The target was an ABM domain-containing protein from Verrucomicrobiales.

Target sequence: MADHSSVVSIHPYFKIHEGKLDEVKALLPEFVAKVEDEEAALYYNFTLNGDELFCREGYVGAAGALAHVENVGPELDLLFSLVEMTRMEIHGPAEELEKLREPFAALNPTWWNYQCGLTGQGE

Starting binder sequence: QRFERYFEAGDPQRVFVANIYVRRDVERFSPEEIREMLRKLRRALRNSSSPEVRRAARSAIRRLERALRR

In silico complex, binder last:
């Protein structure tokens, strides 16, 4: 059972620059390949709506989120030449989010403190 | 990838990436690398009107200055 009280999820919204959709789509598997090595990544899924890109991503705590951005830094640098981040949300336990205030400050995220949720599902 | 390019961009996204790498790797940078990064971060700080970019740049500068003194 995953401990939802420690999960940090990142919700990045990107607008793809005109003419860059194919380049973006070619880059996404490179992110996924890098994330395969991240022990703290719980889920990581890119989704598209026309020229808008989103990633459904969640990590074990603030440490997992930080390890992720450190891991994919080169890919992020390239992605930012192809898209503009239009919105960023970070969700998780308040204590974990405090650890992320400074490292994510430049992206000006909105912060969403965990309240309650499904505590797991048996198999 | 060279950190100098991240600092040269001066926009929030590039400064975010640069700050992350500084937090991870500051003890591995040579004094020469630190001085170059400081020059570019100080330029980015002077040239940006974004409070978020300015805050991130100041944080990275403080970390790099501390490392240079060690």
């Amino acid at each position: 059972m995953a401990d939802h009280s420690s999960v940090v999820s990142i919700h990045p919204y990107f607008k793809i620059h005109e003419g860059k959709l194919d380049e973006v789509k070619a880059l996404l598997p490179e992110f996924v390949a890098k994330v395969e090595d991240e022990e703290a990544a719980l889920y990581y899924n890119f989704t598209l709506n026309g020229d808008e890109l989103f990633c459904r991503e969640g990590y074990v705590g603030a440490a997992g989120a930080l390890a992720h951005v450190e891991n994919v830094g080169p890919e992020l640098d390239l992605l930012f030449s192809l898209v503009e981040m239009t919105r960023m949300e970070i969700h998780g336990p308040a204590e974990e989010l405090e650890k992320l205030r400074e490292p994510f400050a430049a992206l000006n995220p909105t912060w969403w403190n965990y309240q309650c949720g499904l505590t797991g599902q048996g198999e | 990838q060279r950190f100098e390019r991240y600092f040269e961009a001066g926009d929030p996204q590039r400064v975010f990436v640069a700050n992350i790498y500084v937090r991870r790797d500051v003890e591995r940078f040579s004094p020469e690398e630190i001085r170059e990064m400081l020059r570019k971060l100080r330029r980015a700080l002077r040239n940006s009107s974004s409070p978020e970019v300015r805050r991130a740049a100041r944080s990275a500068i403080r970390r790099l200055e501390r490392a240079l003194r060690r």

All structures were predicted, and the binding outcomes were computed from them rather than measured.

## Variant 1

With tryptophan in place of the binder's Phe16, lysine in place of Glu52 and aspartate in place of Ser59, the modelled interaction became much weaker, and the starting design remained the current lead. Phe16 had occupied a hydrophobic patch formed by target Val69, Pro103, Phe104 and Leu107, while Ser59 had hydrogen-bonded to target Glu102. The variant could not be placed reliably. Tryptophan may have crowded the patch, and aspartate may have repelled Glu102.

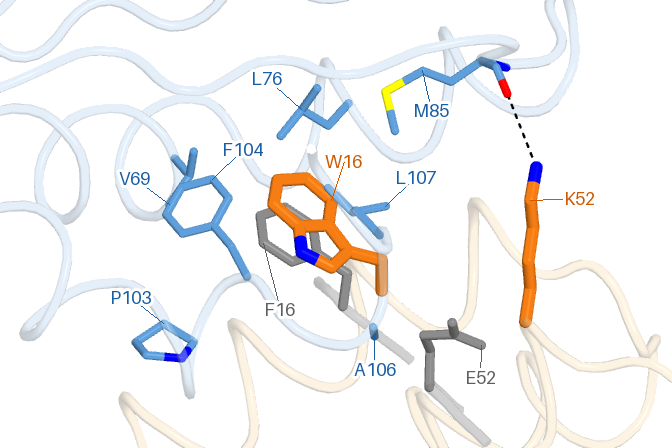
Trp16 and Lys52 are shown with target Val69, Pro103, Phe104 and Leu107, with old side chains gray, new ones orange and target residues blue. Here and below, any dashes link polar atoms that lie close in one sampled model; some don't hold up in repeat predictions, and the text doesn't count them.

## Variant 2

Phenylalanine in place of Val17, isoleucine in place of Glu52 and asparagine in place of Arg63 were together computed to be unfavorable. Val17 had rested against target Phe80, Glu52 had hydrogen-bonded to target Asn108, and Arg63 had formed a salt bridge with target Glu102. The new binding mode was uncertain, although an aromatic ring may have been too bulky at position 17.

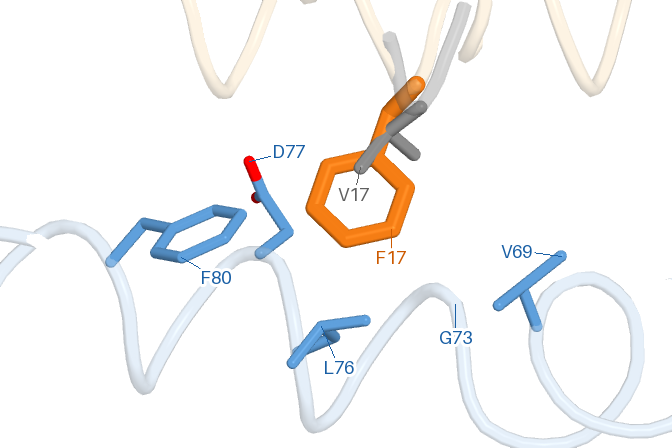
Phenylalanine in place of Val17 appears with target Leu76, Asp77 and Phe80.

## Variant 3

The modelled interface deteriorated sharply with leucine in place of Tyr6, glutamate in place of Pro12 and aspartate in place of Asn19. Tyr6 had lain against target Asp77, whereas the other two residues had only grazed the target. No dependable pose emerged. Possible causes included the loss of the ring and the new negative charge near target Glu102.

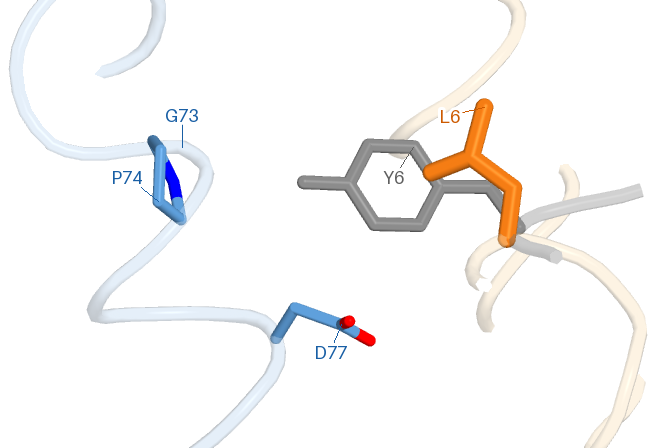
Leucine in place of Tyr6 is overlaid on the earlier pose beside target Gly73, Pro74 and Asp77.

## Variant 4

Valine in place of Pro12, arginine in place of Phe16 and proline in place of Arg63 greatly weakened the modelled interaction. Although the new contacts could not be established, two chemical penalties were plausible. Arginine brought a charge to the hydrophobic patch that Phe16 had covered, and proline could have distorted the binder's fourth helix.

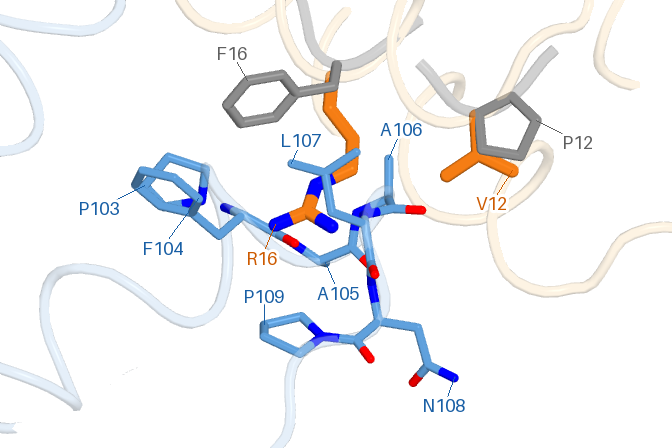
The new Arg16 and Val12 are superimposed on the earlier pose near target Pro103, Phe104, Ala106 and Leu107.

## Variant 5

Alanine in place of Glu32, histidine in place of Glu52 and tyrosine in place of Arg63 left the modelled interaction essentially unchanged and were not retained. Position 32 made no consistent target contact before or after. His52 still touched target Asn108 but lacked the hydrogen bond. Tyr63 gave up the salt bridge to target Glu102, and the binder's Arg62 formed one instead, which may have offset the loss.

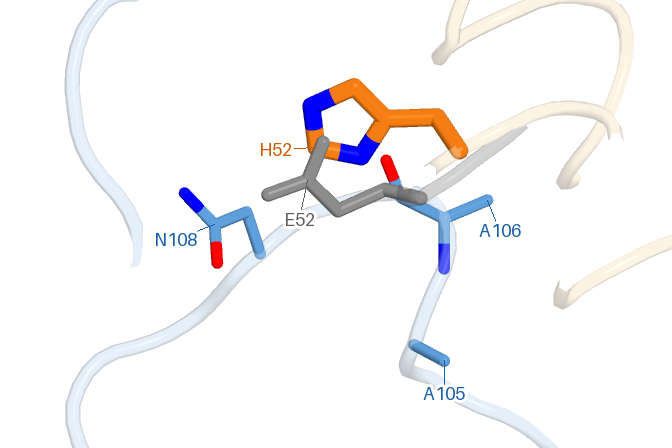
Histidine in place of Glu52 is drawn with target Ala105, Ala106 and Asn108.

## Variant 6

The modelled interaction grew weaker with histidine in place of Asn19, valine in place of Ile20 and tyrosine in place of Arg23. Ile20 had contacted target Val69 and Glu70, and Arg23 had paired with target Glu102 while leaning on Pro103. The shorter valine may have covered less surface, but the pose was too uncertain to confirm this.

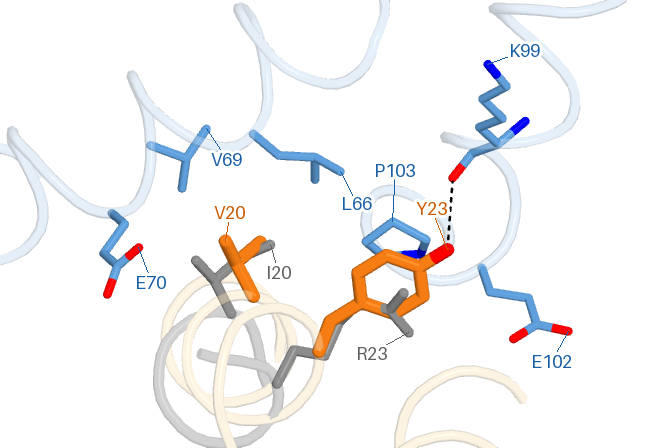
The new Val20 and Tyr23 appear with target Val69, Glu70, Glu102 and Pro103.

## Variant 7

Phenylalanine in place of Ile20, glutamate in place of Arg55 and isoleucine in place of Arg63 were computed to be roughly neutral as a set, so the current lead stood. Phe20 kept the contacts with target Val69 and Glu70 and also reached Leu66 and Pro103, while Glu55 settled against target Ala105. The binder's Arg62 again took over the salt bridge from position 63. These gains may have been cancelled by the loss of Arg23's salt bridge to target Glu102 and Arg24's hydrogen bond to the backbone of target Glu70.

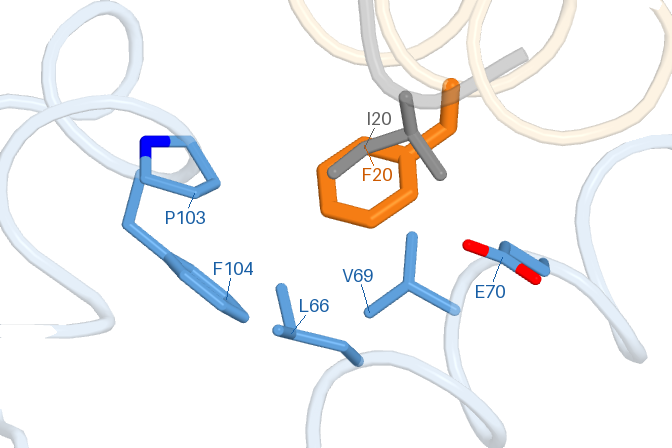
Phenylalanine in place of Ile20 is shown among target Leu66, Val69, Glu70 and Pro103.

## Variant 8

Combining leucine in place of Pro12, alanine in place of Val17 and tyrosine in place of Glu52 made the modelled interface deteriorate markedly. Alanine offered less surface to target Phe80 than valine had, and the other mutations added bulk near target Ala106. Either effect could have contributed, but no trustworthy arrangement of the complex was obtained.

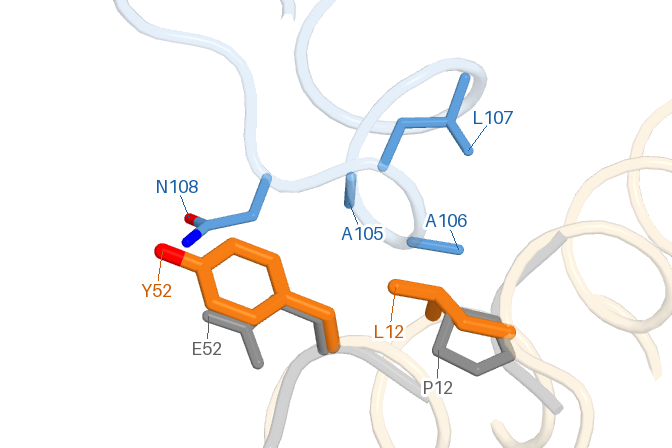
The new Tyr52 and Leu12 are laid onto the earlier pose beside target Ala105 to Asn108.

## Variant 9

A variant with phenylalanine in place of Tyr6 and glutamate in place of Arg23 was computed to be unfavorable. The first mutation removed the hydroxyl from a ring beside target Asp77, and the second reversed the charge of a partner of target Glu102. Repulsion between the glutamates was a reasonable inference, though the new geometry remained unresolved.

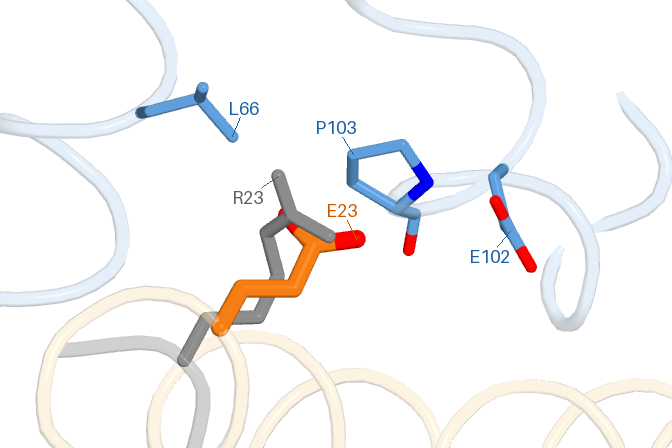
Glutamate in place of Arg23 is drawn with target Leu66, Glu102 and Pro103.

## Variant 10

With leucine in place of Arg23, threonine in place of Ser59 and tyrosine in place of Arg63, the modelled interaction weakened. All three original residues had made polar contacts with target Glu102. Changing them at once may have left that carboxylate poorly partnered, although the variant's own contacts could not be assigned.

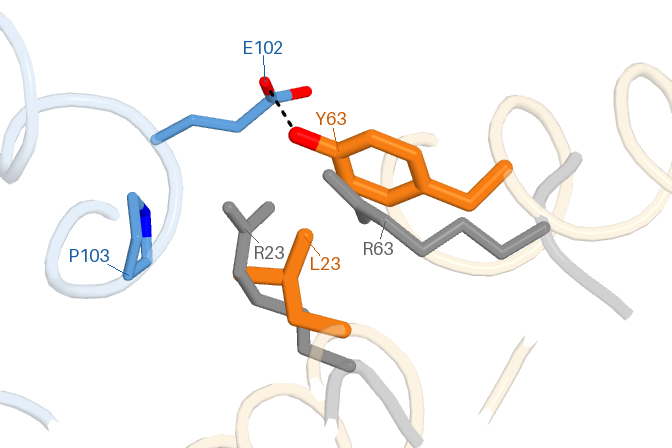
The new Leu23 and Tyr63 appear with target Glu102 and Pro103.

## Variant 11

Leucine in place of Phe16, valine in place of Tyr21 and leucine in place of Arg23 were jointly computed to be highly unfavorable. The binder lost the ring covering the hydrophobic patch, another lying against target Gly73, and a charge paired with target Glu102. It found no well-defined position, perhaps because the smaller side chains could not replace the aromatic surfaces.

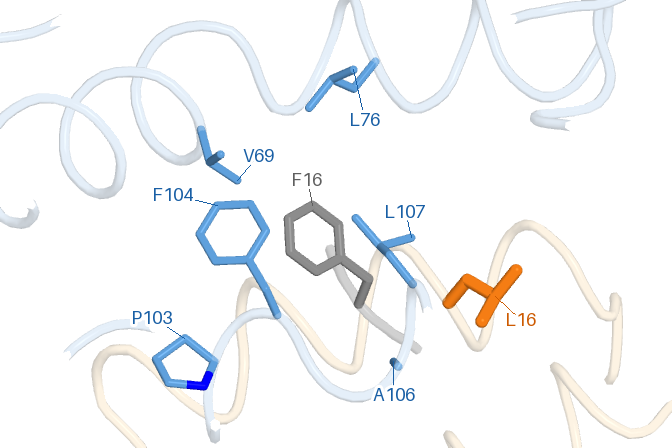
Leucine in place of Phe16 is shown with target Val69, Pro103, Phe104 and Leu107.

## Variant 12

The modelled interaction became far weaker with alanine in place of Gln1, histidine in place of Arg23 and arginine in place of Glu52. Gln1 had made no lasting contact, so the likelier causes lay at position 23, beside target Glu102, or position 52, beside target Ala105, Ala106 and Asn108. Without a credible pose, the contacts did not explain the size of the loss.

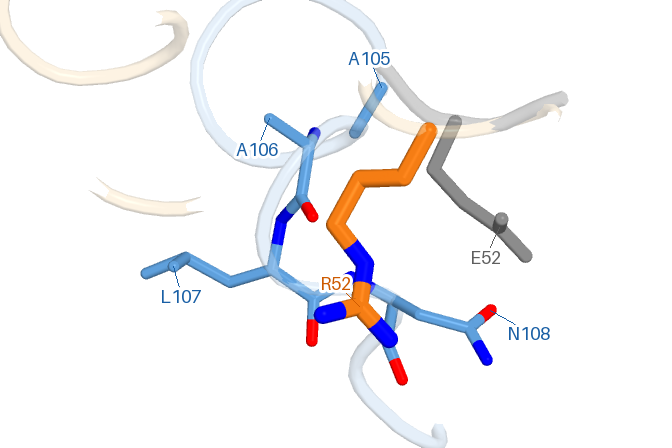
Arginine in place of Glu52 is overlaid on the earlier pose near target Ala105 to Asn108.

## Variant 13

Arginine in place of Gln1 and tyrosine in place of Arg24 caused the modelled interface to deteriorate severely. Of the original pair, only Arg24 had engaged the target, lying along Glu70 and hydrogen-bonding to its backbone. A rigid, neutral ring may have been a poor substitute beside that acidic residue, although its placement was uncertain.

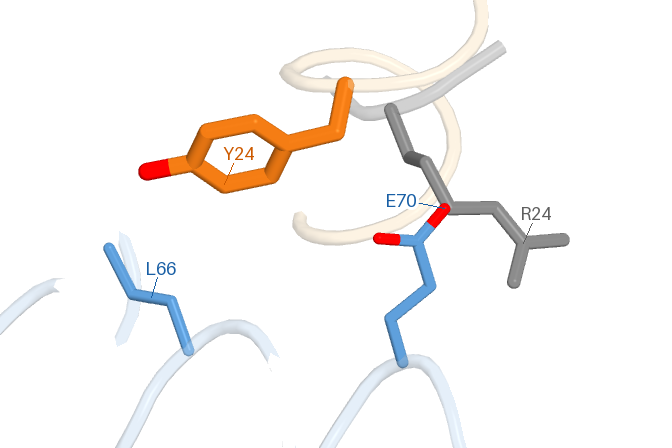
Tyrosine in place of Arg24 appears with target Leu66 and Glu70.

## Variant 14

With tyrosine in place of Phe16 and glutamine in place of Arg24, the modelled interaction was much weaker. Tyrosine added a hydroxyl that would be costly to bury in the hydrophobic patch, while glutamine removed length and charge beside target Glu70. Either could have been responsible, and the prediction did not settle on a binding mode.

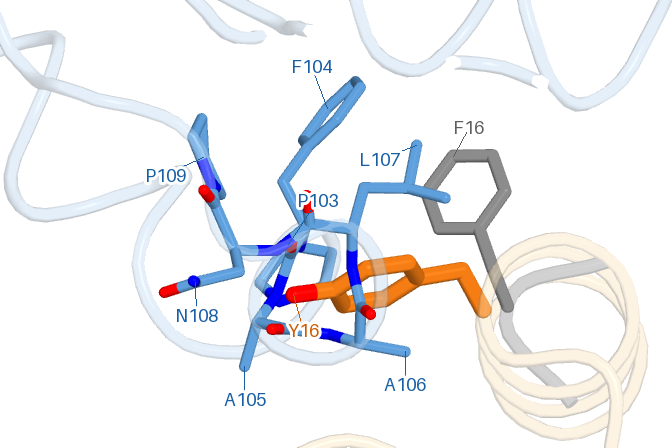
Tyrosine in place of Phe16 is superimposed on the earlier pose with target Pro103, Phe104 and Leu107.

## Variant 15

The combination of tyrosine in place of Arg14, isoleucine in place of Val17 and asparagine in place of Arg24 was computed to be unfavorable. Arg14 had formed a salt bridge with target Asp77, and Arg24 had engaged target Glu70. The new contacts were indeterminate, but removing both positive charges plausibly reduced complementarity to this acidic stretch.

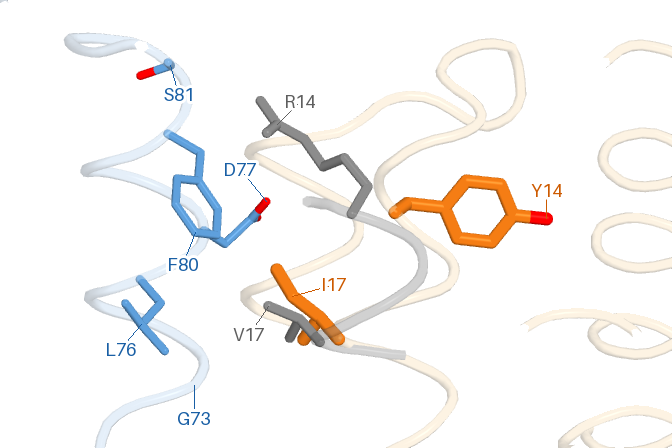
The new Ile17 and Tyr14 are laid onto the earlier pose beside target Leu76, Asp77, Phe80 and Ser81.

## Variant 16

With leucine in place of Val17, histidine in place of Glu52 and tyrosine in place of Arg63, the modelled interface improved, and this variant became the current lead. Whereas valine had contacted only target Phe80, leucine also reached Leu76 and Asp77. His52 lay against target Ala106 and Asn108, and Tyr63 had no stable partner. Elsewhere on the binder, Arg14 gained a hydrogen bond to the backbone of target Asp77, Arg55 met target Ala105, and Arg62 paired with target Glu102.

The same mutations at positions 52 and 63 had appeared in the neutral fifth variant, which pointed to Leu17 as the likely source of the gain, although that variant also carried Ala32. Leucine branches farther from the backbone than valine or isoleucine and may have extended the packing without the bulk of phenylalanine.

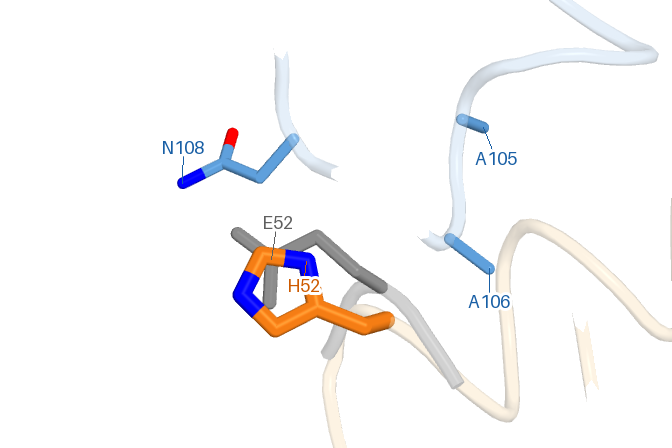
Histidine in place of Glu52 is shown beside target Ala105, Ala106 and Asn108.

## Variant 17

Asparagine in place of Asp25, serine in place of Ala56 and isoleucine in place of Ala60 strengthened the modelled interaction, and all three were carried forward. Asp25 had lacked a regular partner, but Asn25 hydrogen-bonded to target Glu70. Position 56 still only brushed target Ala106, and position 60 remained out of steady contact.

The binder's Arg2 gained a salt bridge to target Glu70 and contact with Pro74, and its Tyr6 hydrogen-bonded to the backbone of target Gly73. Binder Val15, Tyr21 and His52 each lost some packing. Exchanging a negative charge for a hydrogen-bond donor near Glu70 offered a plausible explanation, although that mutation was not tested alone.

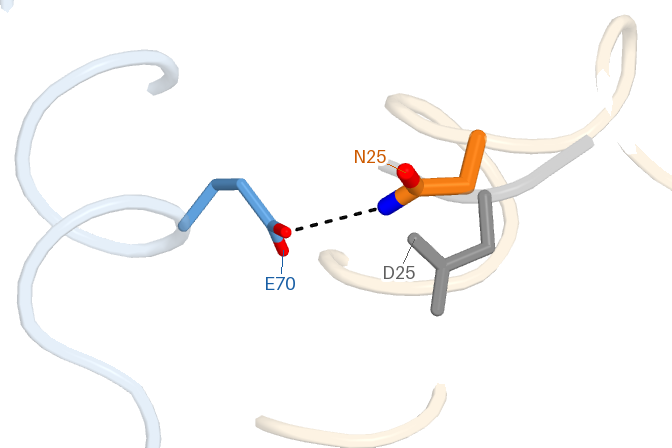
Asparagine in place of Asp25 is drawn with target Glu70.

## Variant 18

Glycine in place of Phe16, asparagine in place of Arg23 and aspartate in place of Asn25 made the modelled interaction far weaker than that of the current lead. The mutations stripped the ring from the hydrophobic patch, removed a charge paired with target Glu102 and restored an acid near target Glu70. Glycine may also have loosened the binder's second helix. No reliable complex was predicted.

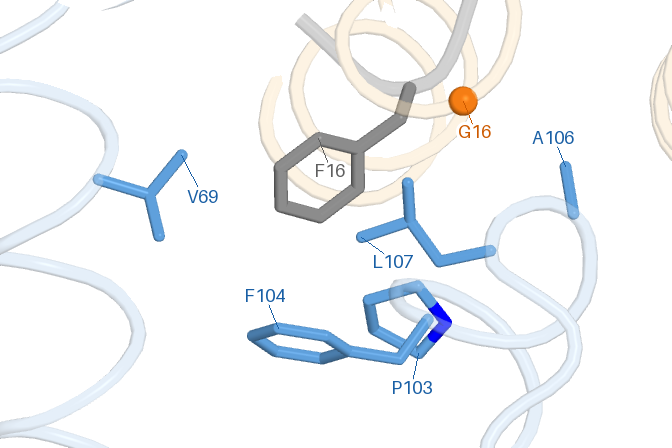
Glycine in place of Phe16 appears with target Val69, Pro103, Phe104 and Leu107.

## Variant 19

With leucine in place of Asn19 and isoleucine in place of Arg23, the modelled interaction grew stronger, and both mutations were kept. Asn19 had only skimmed target Glu102 and Pro103, whereas both new side chains pressed against Pro103, whose nonpolar ring suits aliphatic partners. Arg23's salt bridge disappeared, but the binder's Tyr63 now hydrogen-bonded to target Glu102, and Arg24 replaced Arg2 in the salt bridge to target Glu70. Arg23 was therefore dispensable in this setting, perhaps because Pro103 was better covered while Glu102 had other partners.

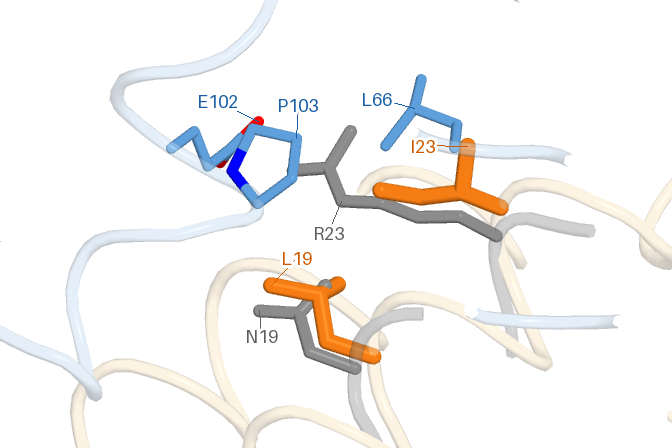
The new Ile23 and Leu19 are shown with target Leu66, Glu102 and Pro103.

## The resulting design and the target's preferences

Variant 19 was the best design overall, with a confidently predicted interface and a modelled interaction far stronger than that of the starting binder. It carried Leu17, Leu19, Ile23, Asn25, His52, Ser56, Ile60 and Tyr63.

Final binder sequence: QRFERYFEAGDPQRVFLALIYVIRNVERFSPEEIREMLRKLRRALRNSSSPHVRRSARSIIRYLERALRR

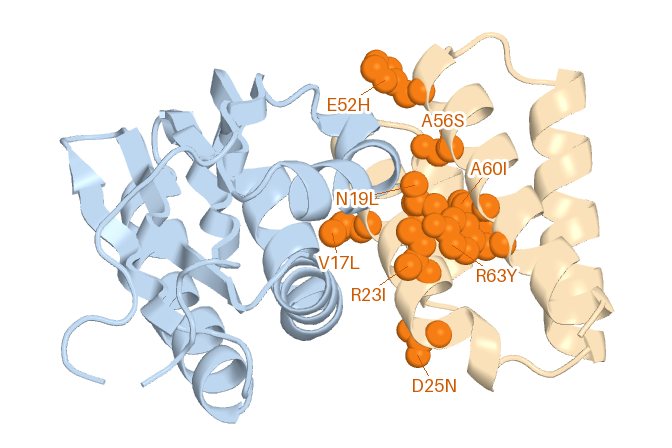
The final complex is shown with the target in pale blue, the binder in pale orange and the side chains that differ from the start as orange spheres.

The predictions favored a hydrophobic face on the binder's second helix. It comprised phenylalanine at position 16 against target Val69, Pro103, Phe104 and Leu107, leucine at 17 against target Leu76 and Phe80, and aliphatic residues at 19, 20 and 23 around target Pro103. Phenylalanine at 20 was also tolerated in one combination.

Around this face, they favored positive charges and hydrogen-bond donors directed at the target's acids. Binder Arg5 and Arg14 served target Asp77, binder Arg2, Arg24 and Asn25 served target Glu70, and binder Ser59, Arg62 and Tyr63 served target Glu102. The partners of Glu102 were partly interchangeable, since neither Arg23 nor Arg63 had to be retained.

Because mutations were always combined, the cautions remained inferences. Every variant that replaced binder Phe16, Arg24, Tyr6 or Pro12 was computed to be unfavorable, as were those placing an acid at position 19, 23 or 59, near target Glu102, or introducing glycine or proline into a helix. The predictions thus favored keeping the aromatic anchor and the helices intact, extending the nonpolar packing beside that anchor, and giving each neighboring target carboxylate a polar partner.